User: The target is a putative pre-16S rRNA nuclease from Mycoplasmatota, possibly just one domain of it.

Target sequence: MGKYNRILALDLGIKTCGFAISDQNWKISYPLEQFNFNRYDFASVISRIAFWMKEYPISILVLGYPLTLAGKISPRTKMVEYFADLVKKNYEIKVVFQDERLTTKQAQTFLLDLGISFKKRQKVIDKLAAQIILERFLNTKKG

Starting nanobody, numbered sequentially along the chain: DVQLQASGGGSVQAGGSLRLSCVASQNNVNRWFAGWYRQVPGSQRERVALIGNDFIEYAGSVEGRFTISRDNAKNSIYLQMNNLKPEDSAVYYCRAVYLGSYWGQGTQVTVSS

Here is the predicted structure of the unmutated complex.
Amino acid sequence: MGKYNRILALDLGIKTCGFAISDQNWKISYPLEQFNFNRYDFASVISRIAFWMKEYPISILVLGYPLTLAGKISPRTKMVEYFADLVKKNYEIKVVFQDERLTTKQAQTFLLDLGISFKKRQKVIDKLAAQIILERFLNTKKG
Amino acid sequence: DVQLQASGGGSVQAGGSLRLSCVASQNNVNRWFAGWYRQVPGSQRERVALIGNDFIEYAGSVEGRFTISRDNAKNSIYLQMNNLKPEDSAVYYCRAVYLGSYWGQGTQVTVSS
Repeated sequence: MGKYNRILALDLGIKTCGFAISDQNWKISYPLEQFNFNRYDFASVISRIAFWMKEYPISILVLGYPLTLAGKISPRTKMVEYFADLVKKNYEIKVVFQDERLTTKQAQTFLLDLGISFKKRQKVIDKLAAQIILERFLNTKKG
Repeated sequence: DVQLQASGGGSVQAGGSLRLSCVASQNNVNRWFAGWYRQVPGSQRERVALIGNDFIEYAGSVEGRFTISRDNAKNSIYLQMNNLKPEDSAVYYCRAVYLGSYWGQGTQVTVSS
């Protein structure tokens, strides 16, 4: 059993969701899963959160907050806000938004530099983006 | 920052074995990927092996002879090199990828006929 409950981070899209998780000391992030679901079927994502909450003691859920590059709210931002409300209705968990601008591009850049094929990149890119989101959140805790 | 220290190079007769090690200076660096590369003077650096959570890849020229592994608890990346050939002679570099790309300074491997 760790000293703290873990933090679960999500990169929520309309048909895929990347998951990443912290260690019990909030020092390290791990990519966890790229979860596919039917377009807009956020209920299945809610169920997947329950799966991970059974595997790990999780007390904070960090959602990537998809502002436009100009820092403005968009339909994607509203979608994530709606999803946060669904999480709060289903679970007693603290939900925090984290700026995710350019996280998928950052993940893509690393995968391309390694020479990983398009097919393999598509299988992992969202969970790596979720890990970047979690790292950004953890860095705000370090100071 | 993460610093990588590669070691284990040296001279060996053809058919022999060497084990390269690479130690990261920081604990608990999430390693999306780790790899070994090699370079002879005048040539571009060649990827020899790559390890990630979901797959391992080898260059065709070393498949079956080399094995990459890692031990995240020790912050270490390894390359076991068996049945070495003179064409394996090169400077070998380790690489770790975690929110950035980090390289070791290299270790020389020399294989004599």

Reply: All structures and binding outcomes here are computed predictions, not experimental measurements.

User: What happens with N28M in the binder's CDR1 and D54F in CDR2?

Reply: N28 rests against target I28, and D54 forms a salt bridge with target K127. The variant is less likely to bind, by the model, so the starting design stays. No reliable pose emerges. Phenylalanine cannot pair with lysine's charge, which may contribute, but either substitution could be responsible.

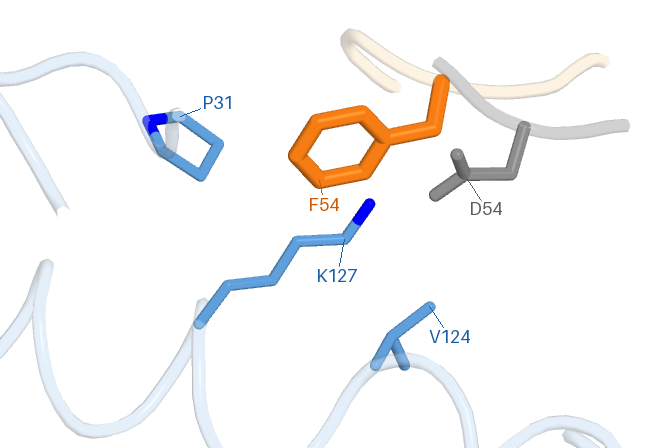
D54F near target P31, V124 and K127, with the old side chain gray, the new one orange and the target's residues blue. Each close-up shows one of several predicted models, with close polar atoms joined by dashes; only those that persist from model to model count as bonds in the text.

User: What about W32F in CDR1 with F55L in CDR2?

Reply: W32 packs against target F110, L128, Q131 and I132 and hydrogen-bonds to Q131, while F55 lies on target I116 and K120. This pair is expected to enhance affinity and becomes the best design so far. F32 gives up the hydrogen bond but keeps the packing and adds target E135; L55 adds target V124. Binder R31 also gains a salt bridge with E135. Smaller hydrophobic side chains may let the loops settle more closely.

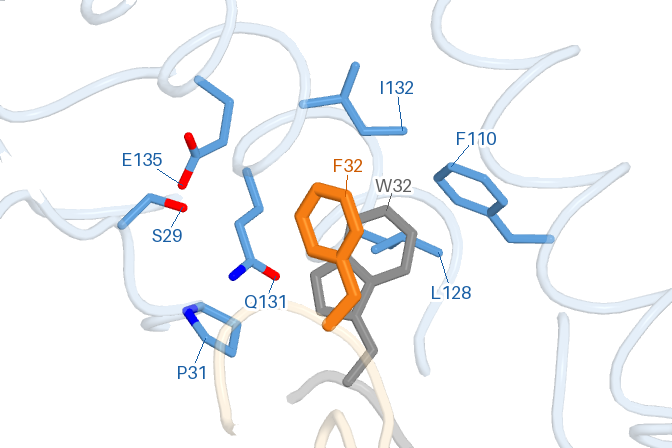
W32F with target F110, L128, Q131, I132 and E135.

User: And L50M in CDR2 with L99P in CDR3?

Reply: L50 sits against target L114 and I116, whereas L99 only grazes target Q106, F110, E135 and N139. By the model, the variant is less likely to bind than the best design so far, and it is dropped. Its placement is uncertain. Proline might distort CDR3, or flexible methionine might pack less well.

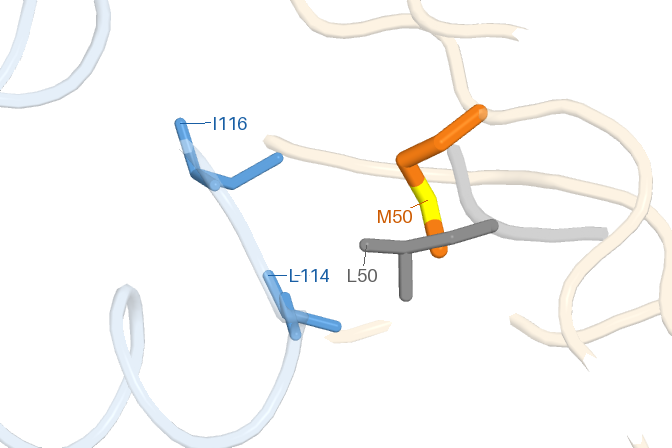
L50M beside target L114 and I116.

User: How does D54I fare with Y98L in CDR3?

Reply: D54 pairs with target K127, and Y98 both packs against and hydrogen-bonds to target E135. Together the substitutions are expected to reduce affinity sharply, so neither is kept. With no dependable pose, the cause is open, though losing a charge pair and an aromatic ring at once is a plausible one.

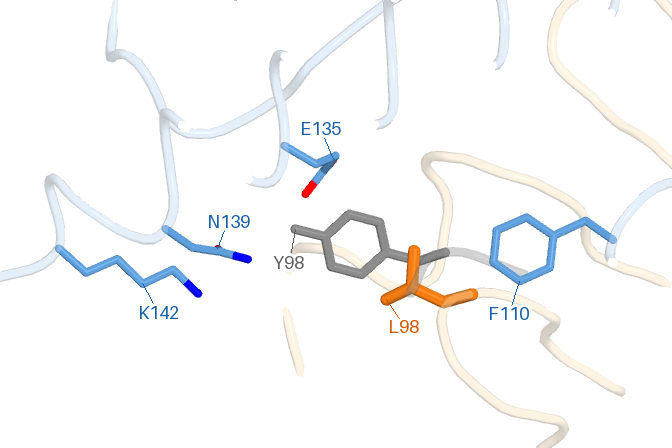
Y98L near target F110, E135, N139 and K142.

User: What comes of V29F in CDR1 with Y98F?

Reply: Binder V29 has no steady target contact, and Y98 leans on target E135 with a hydrogen bond. This variant is far more likely to bind, by the model, and is now the best design so far. F98 packs against target L128, Q131, I132 and E135, while F32 releases L128 and Q131. Binder N30 and R31 gain contact with target Y30, and binder R95 loses its salt bridge to target D113. Without its hydroxyl, the ring may suit this largely nonpolar helix face better. F29 makes no steady contact, but could help by shaping its loop.

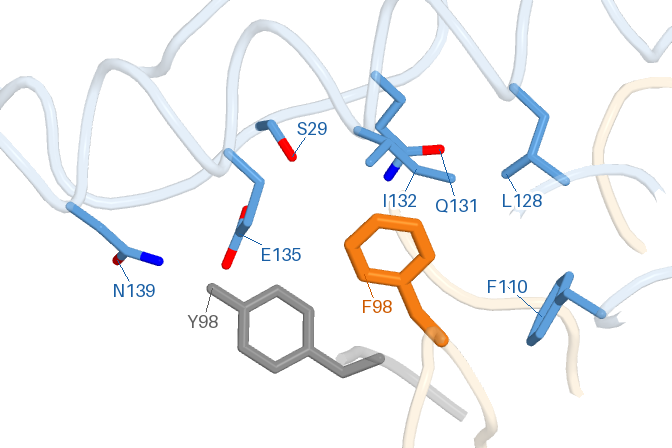
Y98F with target L128, Q131, I132 and E135.

User: What do N28E and V97I in CDR3 do?

Reply: Binder N28 now just brushes target Y30, and V97 packs against target F110 and L114. Affinity is expected to improve, and both substitutions carry forward. I97 keeps the same partners, perhaps filling the space better with its extra carbon, while E28 has no steady contact. Binder F32 gains target P31, F110 and V124, although D54 loses its bridge to target K127.

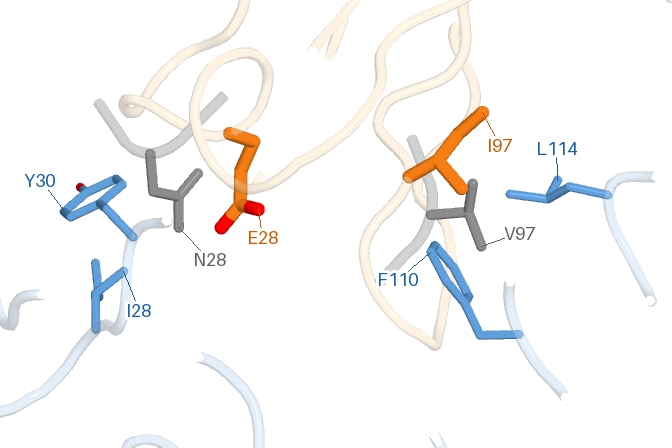
V97I and N28E with target I28, Y30, F110 and L114.

User: What about N27D and F33I, both in CDR1?

Reply: N27 touches target Y30, and F33 spans target F110, L111, L114 and I116. The model makes this variant much less likely to bind, and it is set aside. It yields no trustworthy pose. Isoleucine may be too small to cover that hydrophobic patch, though the new charge at 27 could also matter.

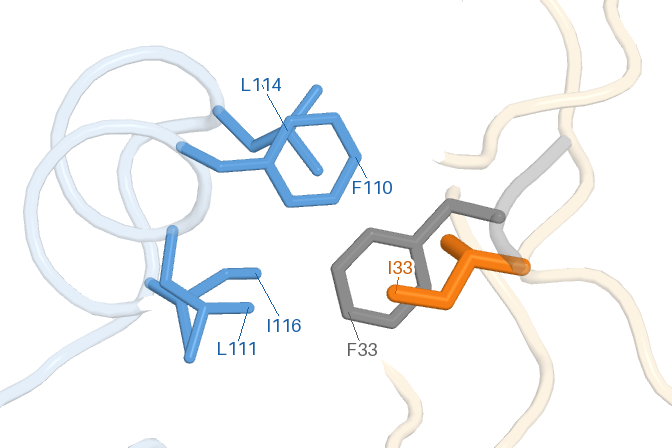
F33I among target F110, L111, L114 and I116.

User: And N30L in CDR1 with L99E?

Reply: Binder N30 lies against target Y30, and L99 now packs on target Q106, F110 and I132. A large reduction in affinity is expected, so the best design so far stands. The pose shifts, L30 has no steady partner, and E99 only skims target N139. A carboxylate probably suits the nonpolar surface of F110 and I132 poorly.

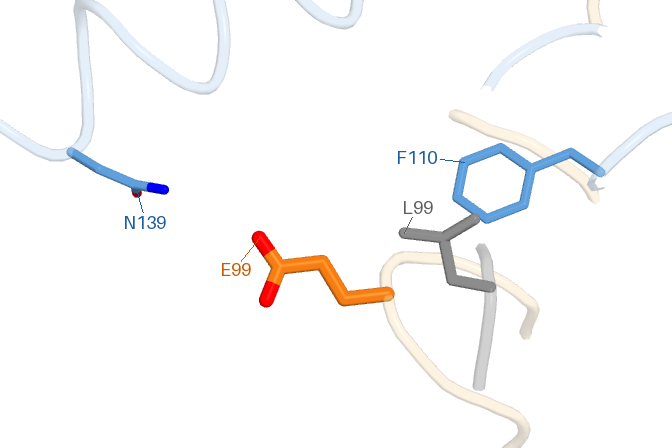
L99E near target F110 and N139, with the old binder laid onto the new pose.

User: How about L55F with I97Y?

Reply: L55 contacts target K120 and V124, and I97 contacts target F110 and L114. This combination is far less likely to bind, by the model, and is not retained. F55 trades V124 for target I116. Y97 keeps both partners, but binder F32 and L99 lose F110, suggesting that the bulky tyrosine crowds its neighbors.

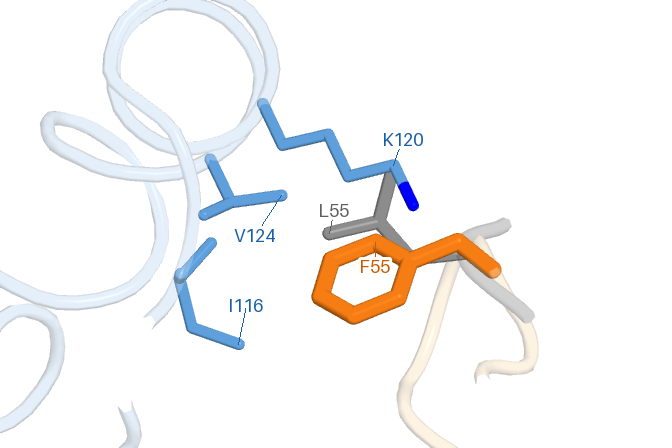
L55F with target I116, K120 and V124.

User: What happens with N30R and R31K in CDR1, plus L50D?

Reply: Binder N30 touches target Y30, and L50 is at the edge of target I116. R31 packs against target I28 and Y30, hydrogen-bonds to target S29 and Q131, and forms a salt bridge with target E135. The trio is expected to reduce affinity greatly and is discarded. No convincing pose is found. Lysine may not reproduce arginine's hydrogen bonding, and aspartate may be unwelcome beside I116.

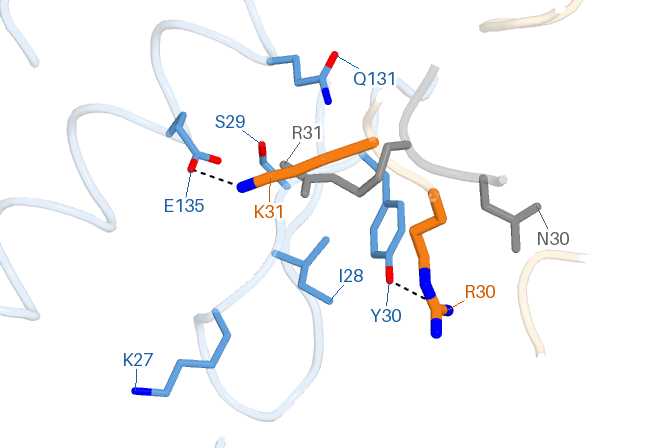
R31K and N30R near target I28, S29, Y30, Q131 and E135.

User: What about L50F with I97D?

Reply: L50 makes only glancing contact with target I116, while I97 rests on target F110 and L114. Binding becomes much less likely, by the model, so neither substitution stays. F50 reaches both L114 and I116, and D97 remains against F110 and L114. Holding a charge against those hydrophobic residues probably costs more than any added packing repays.

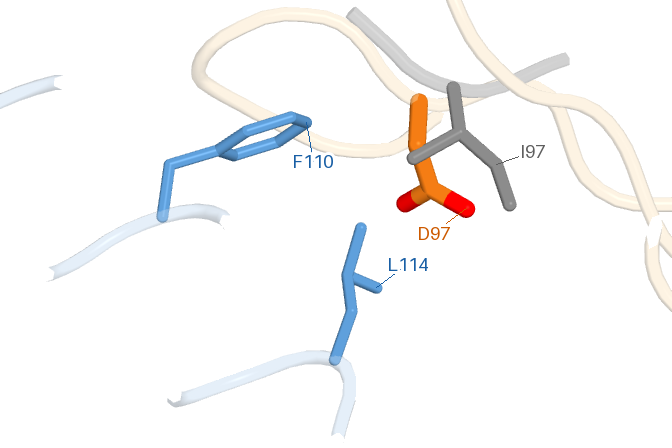
I97D against target F110 and L114.

User: And N53D in CDR2 with F98Q?

Reply: N53 packs against target P31 and K127 and hydrogen-bonds to K127. F98 lies on target L128, Q131 and E135. Affinity is expected to fall steeply, leaving the best design so far unchanged. The complex has no reliable pose. Aspartate could in principle pair with K127, so losing the ring at 98 seems the likelier cause.

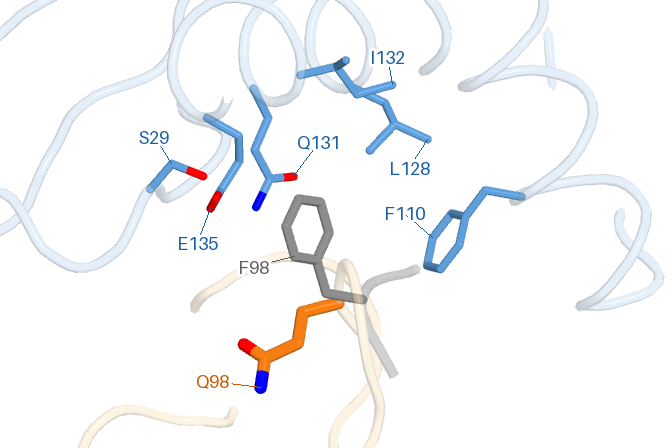
F98Q with target L128, Q131, I132 and E135.

User: What comes of N30F, L55F and L99I together?

Reply: Binder N30 touches target Y30, L55 touches target K120 and V124, and L99 touches target Q106, F110 and I132. This variant is more likely to bind, by the model, and becomes the best design so far. The pose shifts: I99 packs against F110, Q131 and I132, and its backbone hydrogen-bonds to Q131. F55 meets I116 and K120, while F30 has no steady contact. Binder E28 gains a salt bridge with target R6, packing on Y30 and a hydrogen bond to Y56, as binder R31 lets go of target I28 and S29. The gain may come from this repositioning. L55F's presence here also points to I97Y as the earlier problem.

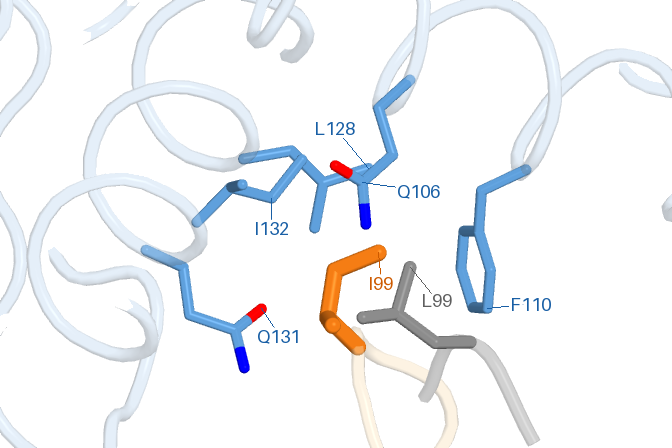
L99I with target F110, Q131 and I132.

User: How does F29N fare with Y102R in CDR3?

Reply: Binder F29 now packs against target Y30, and Y102 against target I28. The pair is expected to reduce affinity substantially and is not adopted. N29 scarcely reaches Y30, and R102 has no steady contact. These polar replacements seem to give up useful nonpolar packing.

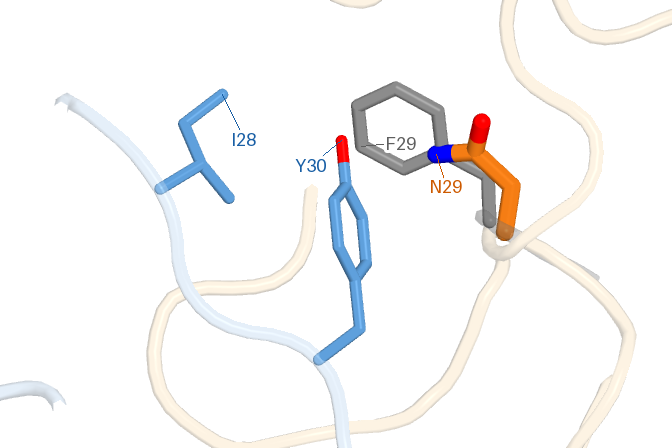
F29N beside target I28 and Y30.

User: What about Q26W in CDR1 with Y102M?

Reply: Q26 lightly touches target Y30, and Y102 rests on target I28. By the model, this variant is far less likely to bind, so it is dropped. W26 packs against Y30 and M102 keeps I28, but binder F29 loses Y30 and F32 loses target V124. Tryptophan may displace F29, or position 102 may need its ring; the contacts don't settle it.

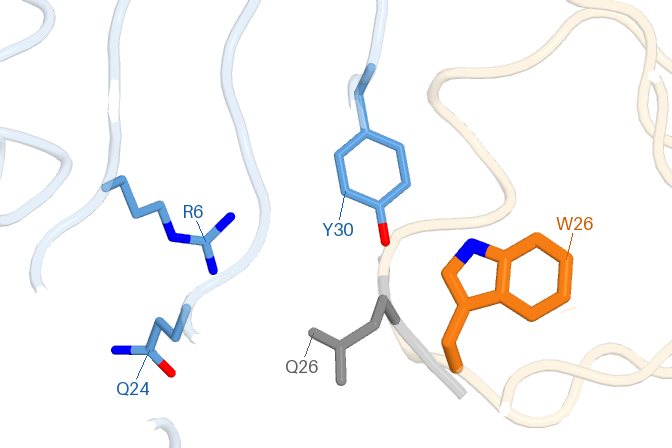
Q26W near target R6, Q24 and Y30.

User: And E28N with F98Y?

Reply: Binder E28 engages target R6, Y30 and Y56, while F98 now packs against target Y30, P31 and Q131. Restoring these starting residues is expected to reduce affinity greatly, and neither is kept. No pose is dependable. Asparagine cannot form the salt bridge with R6, and tyrosine's hydroxyl may fit poorly where the ring sits.

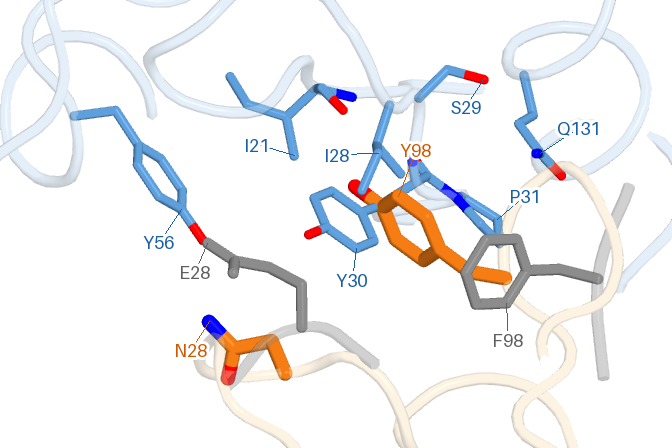
F98Y and E28N near target Y30, P31, Y56 and Q131, with the variant laid onto the earlier design's pose.

User: Which design is best overall?

Reply: It is the one carrying N28E, V29F, N30F, W32F, V97I, Y98F and L99I, with position 55 back at phenylalanine. The model places it confidently and makes it far more likely to bind than the starting design.

Its sequence: DVQLQASGGGSVQAGGSLRLSCVASQNEFFRFFAGWYRQVPGSQRERVALIGNDFIEYAGSVEGRFTISRDNAKNSIYLQMNNLKPEDSAVYYCRAIFIGSYWGQGTQVTVSS

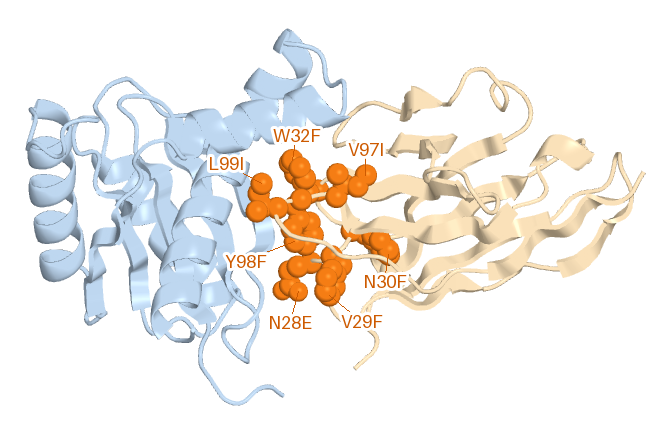
The whole final complex, with the target pale blue, the binder pale orange and side chains that differ from the start as orange spheres.

User: What does this target want from a binder?

Reply: The predictions favor a hydrophobic center with charges around it. Since substitutions always come in groups, each preference is an inference.

In CDR3, they favor isoleucine at 97 against target F110 and L114, phenylalanine at 98 against Y30, P31 and Q131, isoleucine at 99 against F110, Q131 and I132, and tyrosine at 102 against I28. In CDR1, they favor phenylalanine at 29 on target Y30, at 32 on P31, V124, K127 and L128, and at 33 on I116 and V124. Position 55, near target I116 and K120, accepts leucine or phenylalanine.

Around this center, binder E28, D54 and E57 pair with target R6, K123 and K120, respectively, and framework R47 hydrogen-bonds to the backbone of target L114, although E57 and R47 are never varied.

The predictions argue against acidic residues at 97 or 99, a bulky ring at 97, polar side chains at 29 or 98, hydrophobic replacements for D54, and removing the rings at 33, 98 or 102.